The binder covered a surface of strands and adjoining loops on an L,D-transpeptidase from Pseudanabaena sp. FACHB-2040, where exposed backbone lay among aromatic, proline and charged side chains. All structures and effects described here were computed, not measured by experiment.

Target sequence: MAAAKAASSNAAVDPTLESNRLEIELSRRTVTLYRNNAKVRSYPIGVGRQGWETPEGQFRVMQMRRNPVWIHPFTNESFPPGHPENPLGSYWIGFWRNGEDWIGFHGTPPSDRQTVGQAISHGCIRMYDEDIAELYNEVNLGRQVIVKP

Starting sequence of the 72-residue minibinder: QEKKDKKKAKKLLKKFNKAVKKAKKEGLKVPKESLEAPSYEEKIKYLKANIEALEEGLKSNDLSEEFIRARA

The binder initially met the target through an internal loop, its second helix and its C-terminal tail. Each trial mutated the parent sequence, the best design up to that point, and mutations were carried forward only where stated.

## Trial 1: positions 69 and 70

The tail received R to H at position 69 and A to V at position 70. R69 had formed a salt bridge with target D101 and hydrogen bonds to target P73 and N76, while A70 lay against target W92. The pair was predicted to make a looser binder. No reliable pose emerged, perhaps because histidine lacked arginine's reach or branched valine needed more room.

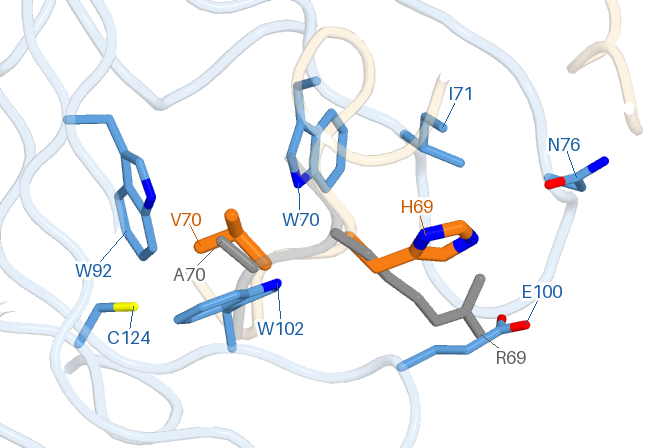
R to H at position 69 and A to V at position 70 near target W70, N76 and W92, with old side chains gray, new ones orange and target residues blue. Dashes in these pictures mark polar contacts in a single prediction; the description keeps to bonds found in a majority of the models.

## Trial 2: position 31

P to V at position 31 replaced a loop proline that grazed target N140 and L141. This impaired modelled binding, and the variant could not be placed with confidence. So little contact suggested that proline mattered by restraining the loop.

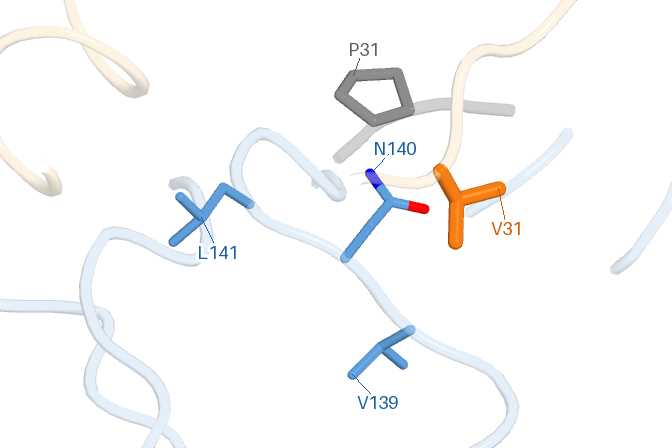
P to V at position 31, with the variant laid onto the earlier pose near target V139, N140 and L141.

## Trial 3: position 72

A to V at position 72 enlarged the terminal residue, which rested against target W70, P87 and H106. The mutation was predicted to be binding-neutral. Valine kept those neighbors, although backbone hydrogen bonds to target H122 and G123 disappeared. The site apparently tolerated modest extra bulk without rewarding it.

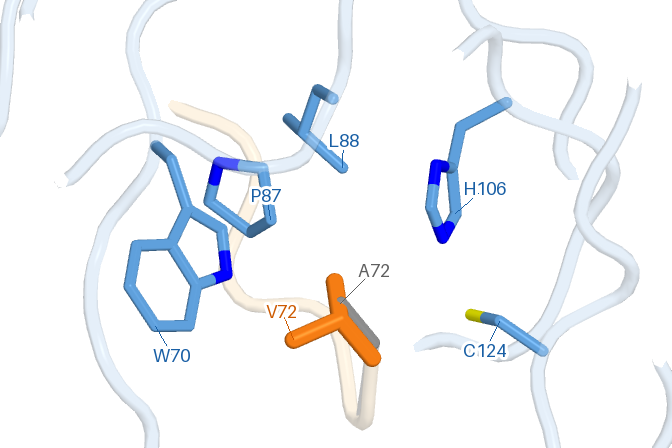
A to V at position 72 beside target W70, P87 and H106.

## Trial 4: position 33

E to M at position 33 removed a loop charge that only brushed target N20, N140 and R143. Modelled binding strengthened greatly, and the variant became the parent sequence.

The pose shifted. Binder L28 and K29 lost contacts around target N140 and L141, P31 settled against target I71 and S78, and K32 paired its backbone with target N76. Methionine itself hardly reached target S78, so the benefit seemed to come from relocating the loop, perhaps made easier without glutamate's charge.

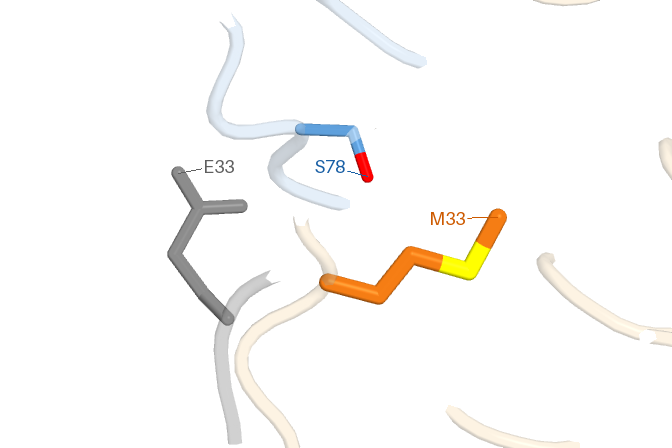
E to M at position 33 near target S78, with the old binder laid onto the new pose.

## Trial 5: position 31

P to T at position 31 altered the proline now seated on target I71 and S78. The variant fell far below the parent sequence in predicted binding. Threonine lay loosely near target V139 and N140, and binder K32 lost its bond to target N76. As with valine, losing the rigid ring plausibly unsettled the loop.

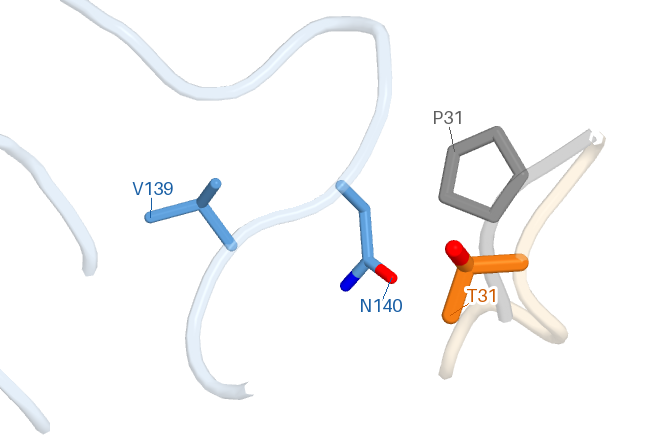
P to T at position 31 near target V139 and N140, with the old binder laid onto the new pose.

## Trial 6: positions 31, 68 and 72

This trial combined P to S at position 31, I to V at position 68 and A to Y at position 72. P31 had touched target I71 and S78, I68 target L88 and W92, and A72 target W70, P87 and H106. Together the mutations were expected to make a much looser binder, with no dependable pose. Proline loss may have sufficed, though tyrosine could also have crowded the terminus.

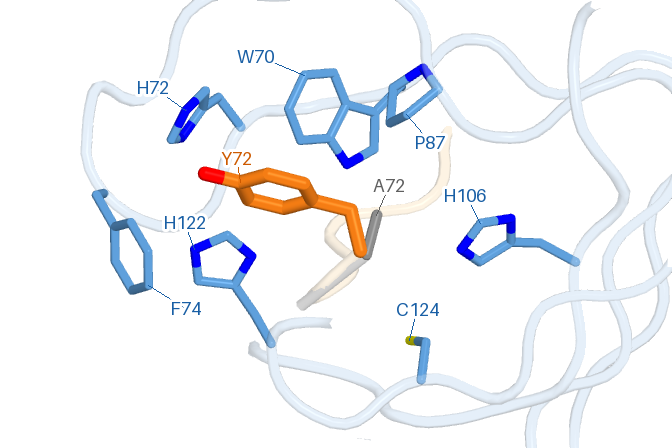
A to Y at position 72 among target W70, P87, H106 and H122.

## Trial 7: positions 31, 34 and 71

The mutations were P to Y at position 31, S to Y at position 34 and R to M at position 71. P31 had contacted target I71 and S78, S34 touched target F79, and R71 formed a salt bridge with target D101. The set was computed to impair binding severely. Although all the new residues found contacts, the salt bridge and binder K32's bond to target N76 vanished. Added bulk apparently could not replace these polar interactions.

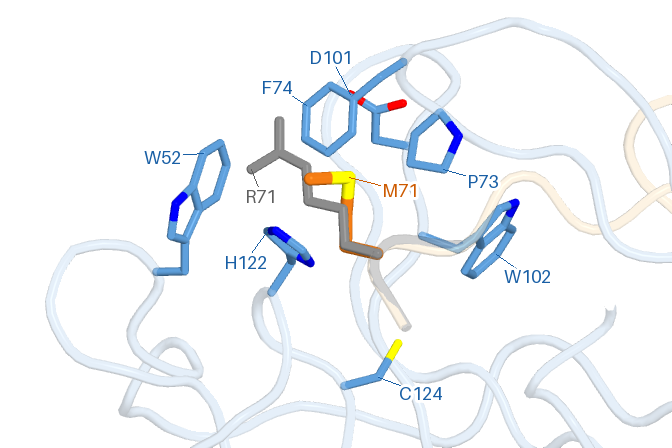
R to M at position 71 near target W52, F74, D101 and H122.

## Trial 8: positions 34, 61 and 72

S to K at position 34 accompanied N to G at position 61 and A to S at position 72. S34 had touched target F79, N61 had no lasting partner, and A72 adjoined target W70, P87 and H106. The result was a predicted loss for binding. K34 gained a salt bridge with target E77, but S72 left target W70, and binder R71 lost backbone bonds to target G123 and C124. A loosened tail may have outweighed the new charge pair.

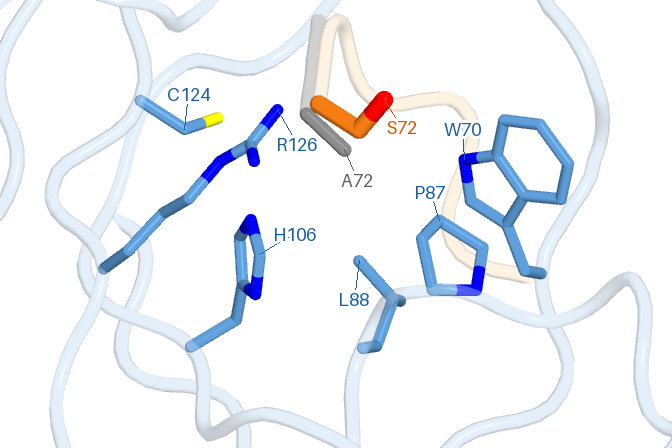
A to S at position 72 near target W70, H106 and R126.

## Trial 9: positions 32, 34 and 70

The binder received K to F at position 32, S to L at position 34 and A to L at position 70. K32 had bonded to the backbone of target N76 and S78, S34 touched target F79, and A70 lay against target W92. Computed binding weakened sharply, leaving no trustworthy pose. Leucine may have overfilled the space at position 70, but that mutation was not isolated.

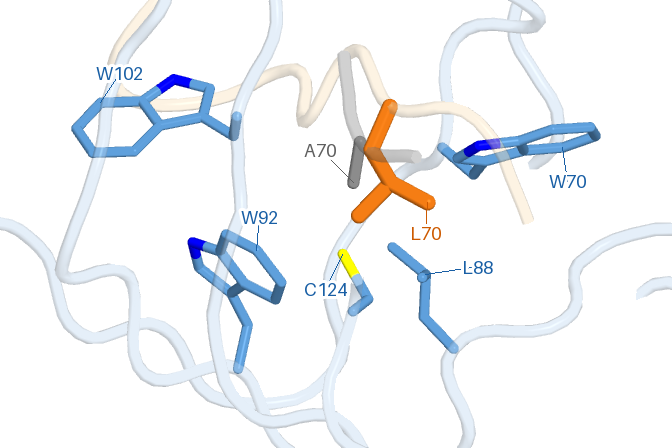
A to L at position 70 among target W70, W92 and W102.

## Trial 10: positions 32, 36 and 67

K to H at position 32 joined E to Q at position 36 and F to K at position 67. K32 had run along target N76 to S78, E36 skimmed target H83, and F67 covered target V69, I71 and S78. The variant was predicted to underperform the parent sequence by far. The pose shifted, H32 and Q36 made no stable contact, and K67 lost target S78. Lysine was plausibly a poor replacement for a ring on this largely nonpolar patch.

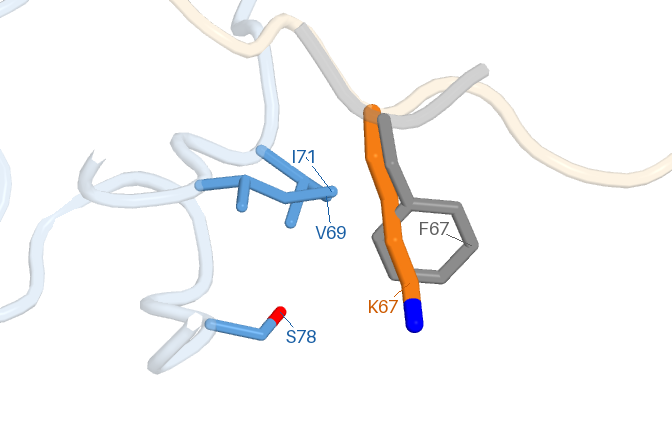
F to K at position 67 beside target V69, I71 and S78.

## Trial 11: positions 32 and 70

K to V at position 32 and A to D at position 70 replaced the residues bonded to target N76 and S78 and nestled against target W92, respectively. They were predicted to make a far looser binder, and its placement was uncertain. Burying a carboxylate among tryptophans would be costly, although valine may have contributed.

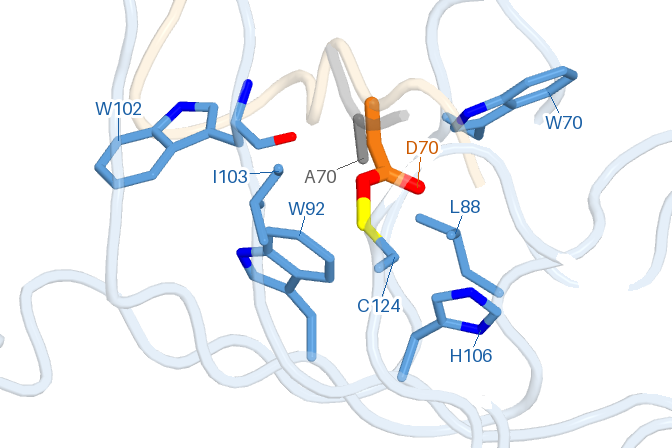
A to D at position 70 among target W70, W92 and W102.

## Trial 12: positions 34 and 36

The loop received S to N at position 34 and E to D at position 36, where the old residues touched target F79 and grazed target H83, respectively. The pair was predicted to improve binding, and both entered the parent sequence. N34 kept target F79 while hydrogen-bonding to target E77 and the backbone of target S78; D36 remained peripheral. The new bonds offered a plausible explanation, though neither mutation was tested alone.

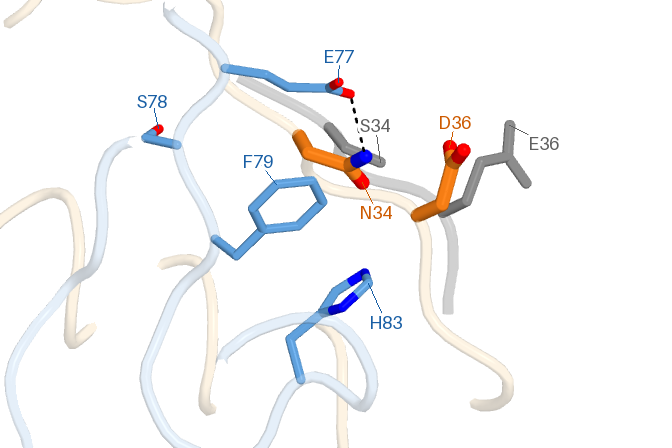
S to N at position 34 and E to D at position 36 near target E77, S78, F79 and H83.

## Trial 13: position 33

M to Q at position 33 replaced a side chain in faint contact with target S78. It was computed to be binding-neutral. Glutamine hydrogen-bonded to target S78, but binder K32 lost its bond to target N76, possibly an even exchange. Methionine itself thus seemed dispensable.

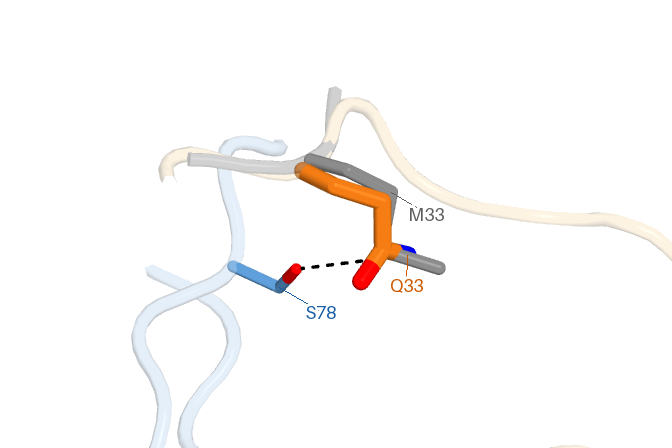
M to Q at position 33 beside target S78.

## Trial 14: positions 33, 52 and 66

M to Q at position 33 was combined with E to K at position 52, in the second helix, and E to Y at position 66, in the tail. M33 had brushed target S78, E52 had no steady partner, and E66 formed a salt bridge with target R65. Predicted binding strengthened, and all three were carried forward.

Q33 bonded to target S78, K52 stayed free, and Y66 lay against target R65, a pairing that can offer cation–π attraction. Because Q33 alone had been neutral, the gain presumably involved the tyrosine, the charge reversal or both.

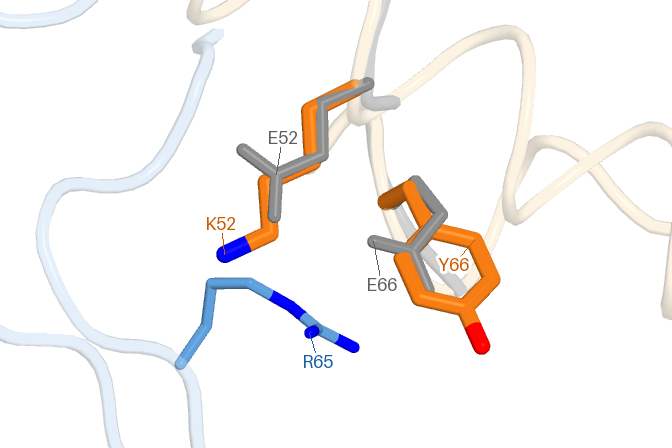
E to Y at position 66 and E to K at position 52, with target R65.

## Trial 15: positions 29, 66 and 71

The mutations were K to N at position 29, Y to L at position 66 and R to F at position 71. K29 had skimmed target E100, Y66 touched target R65, and R71 reached target W52, D101, I103 and H122. The variant trailed the parent sequence badly in modelled binding. N29 and L66 kept their partners, while F71 gained target P73 and F74 but lost target I103 and hydrogen bonds to target H122 and G123. Like methionine, phenylalanine seemed unable to supply arginine's polar interactions.

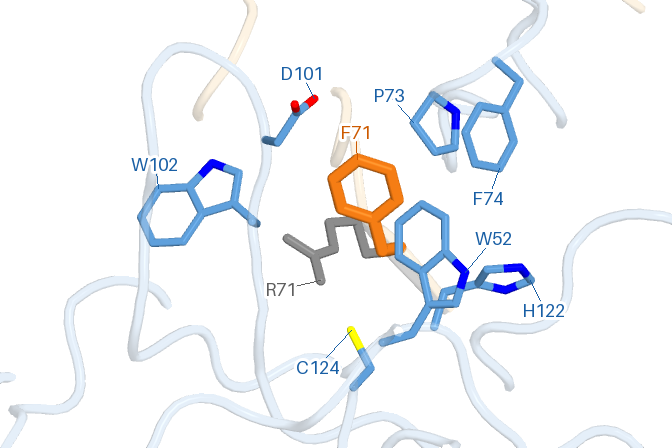
R to F at position 71 near target W52, F74, D101 and H122.

## Trial 16: positions 67, 69 and 72

The tail received F to I at position 67, R to K at position 69 and A to L at position 72. F67 had covered target V69, I71 and S78, R69 bonded to target P73, N76 and E100, and A72 touched target P87 and H106. The three mutations were expected to make a much looser binder. I67 lost target S78 and L72 lost target H106. K69 kept the salt bridge to target E100 but not the bonds to target P73 and N76, suggesting that charge alone might not suffice.

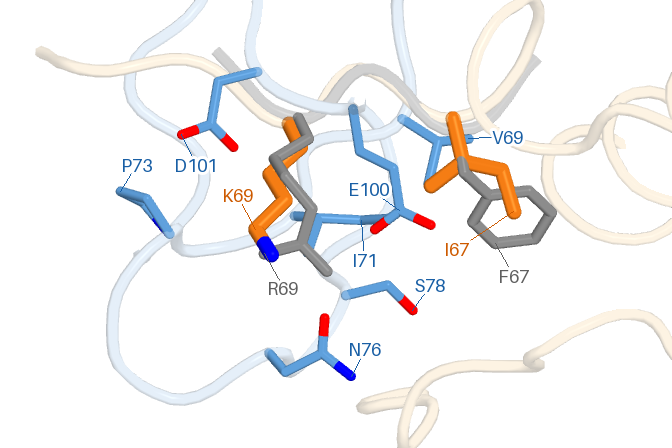
R to K at position 69 and F to I at position 67 near target V69, I71, N76 and E100.

## Trial 17: position 32

K to Y at position 32 changed the loop residue lying along target N76 to S78. It made essentially no difference to modelled binding. Tyrosine lost the bond to target N76 but retained target E77 and S78, consistent with a position that worked mainly through its backbone.

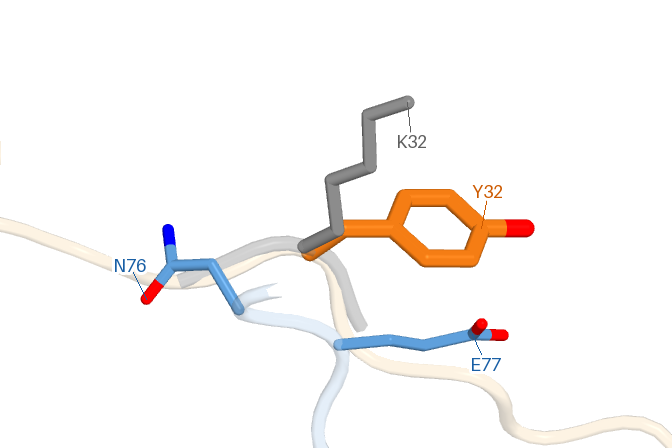
K to Y at position 32 beside target N76 and E77.

## Trial 18: position 69

R to E at position 69 reversed the charge next to target E100 and D101. This was a predicted loss for binding. The salt bridge and hydrogen bonds to target P73 and N76 disappeared, and neighboring binder R71 lost backbone bonds. Glutamate was probably repelled by target E100 and, like histidine and lysine, could not reproduce arginine's hydrogen bonding.

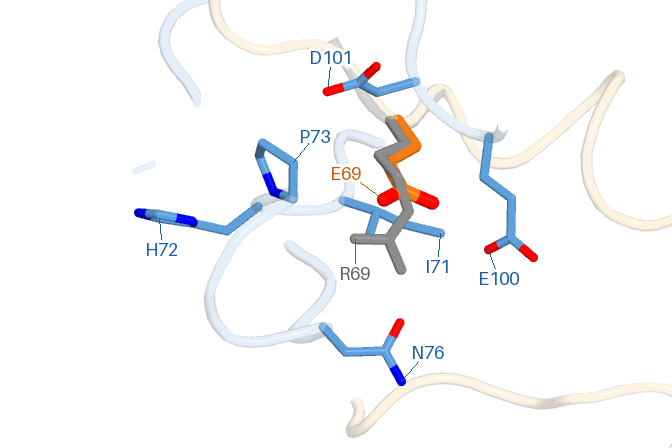
R to E at position 69 near target P73, N76, E100 and D101.

## Trial 19: positions 50 and 68

N to Y at position 50 and I to Y at position 68 enlarged a helix residue touching target V69 and a tail residue touching target W92. Computed binding weakened. Y50 reached target S78 and P80, and Y68 reached target Q63, R65 and P68, while binder Q33 and E65 lost hydrogen bonds to target S78 and Q63. The contacts did not clearly explain the decline.

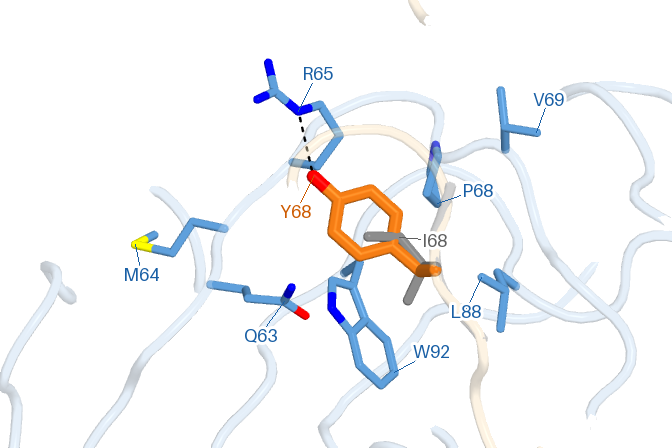
I to Y at position 68 near target Q63, R65, P68 and W92.

## What the predictions favored

The best design came from trial 14, with a confidently modelled interface and far better predicted binding than the start. It carried E to Q at position 33, S to N at position 34, E to D at position 36, E to K at position 52 and E to Y at position 66.

Final sequence: QEKKDKKKAKKLLKKFNKAVKKAKKEGLKVPKQNLDAPSYEEKIKYLKANIKALEEGLKSNDLSEYFIRARA

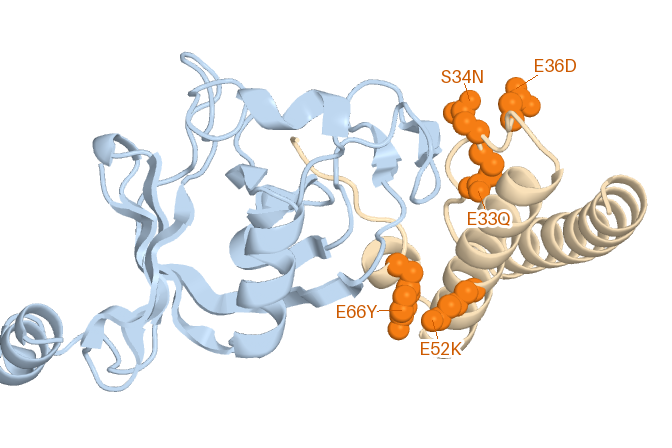
The final complex, with the target pale blue, the binder pale orange and side chains that differ from the start as orange spheres.

The predictions favored a tail anchored by backbone hydrogen bonds, with binder F67 and I68 covering nonpolar surface, a small A70 against target W92, and alanine or valine at position 72. Arginine was preferred at position 69, by target N76 and E100, and at position 71, by target D101 and H122, although position 71 was changed only alongside others.

In the loop, they favored proline at position 31, uncharged methionine or glutamine at position 33, and backbone pairing with target S78, while position 32 accepted lysine or tyrosine. Binder N34 and Y66 belonged to beneficial combinations, and the second helix added contact through Y46 and A49 near target P80 and P81.

The clearest things to avoid were replacing binder P31 and placing an acid at position 69. Larger residues at position 70 and nonpolar ones at position 71 also appeared unfavorable, though only in combinations.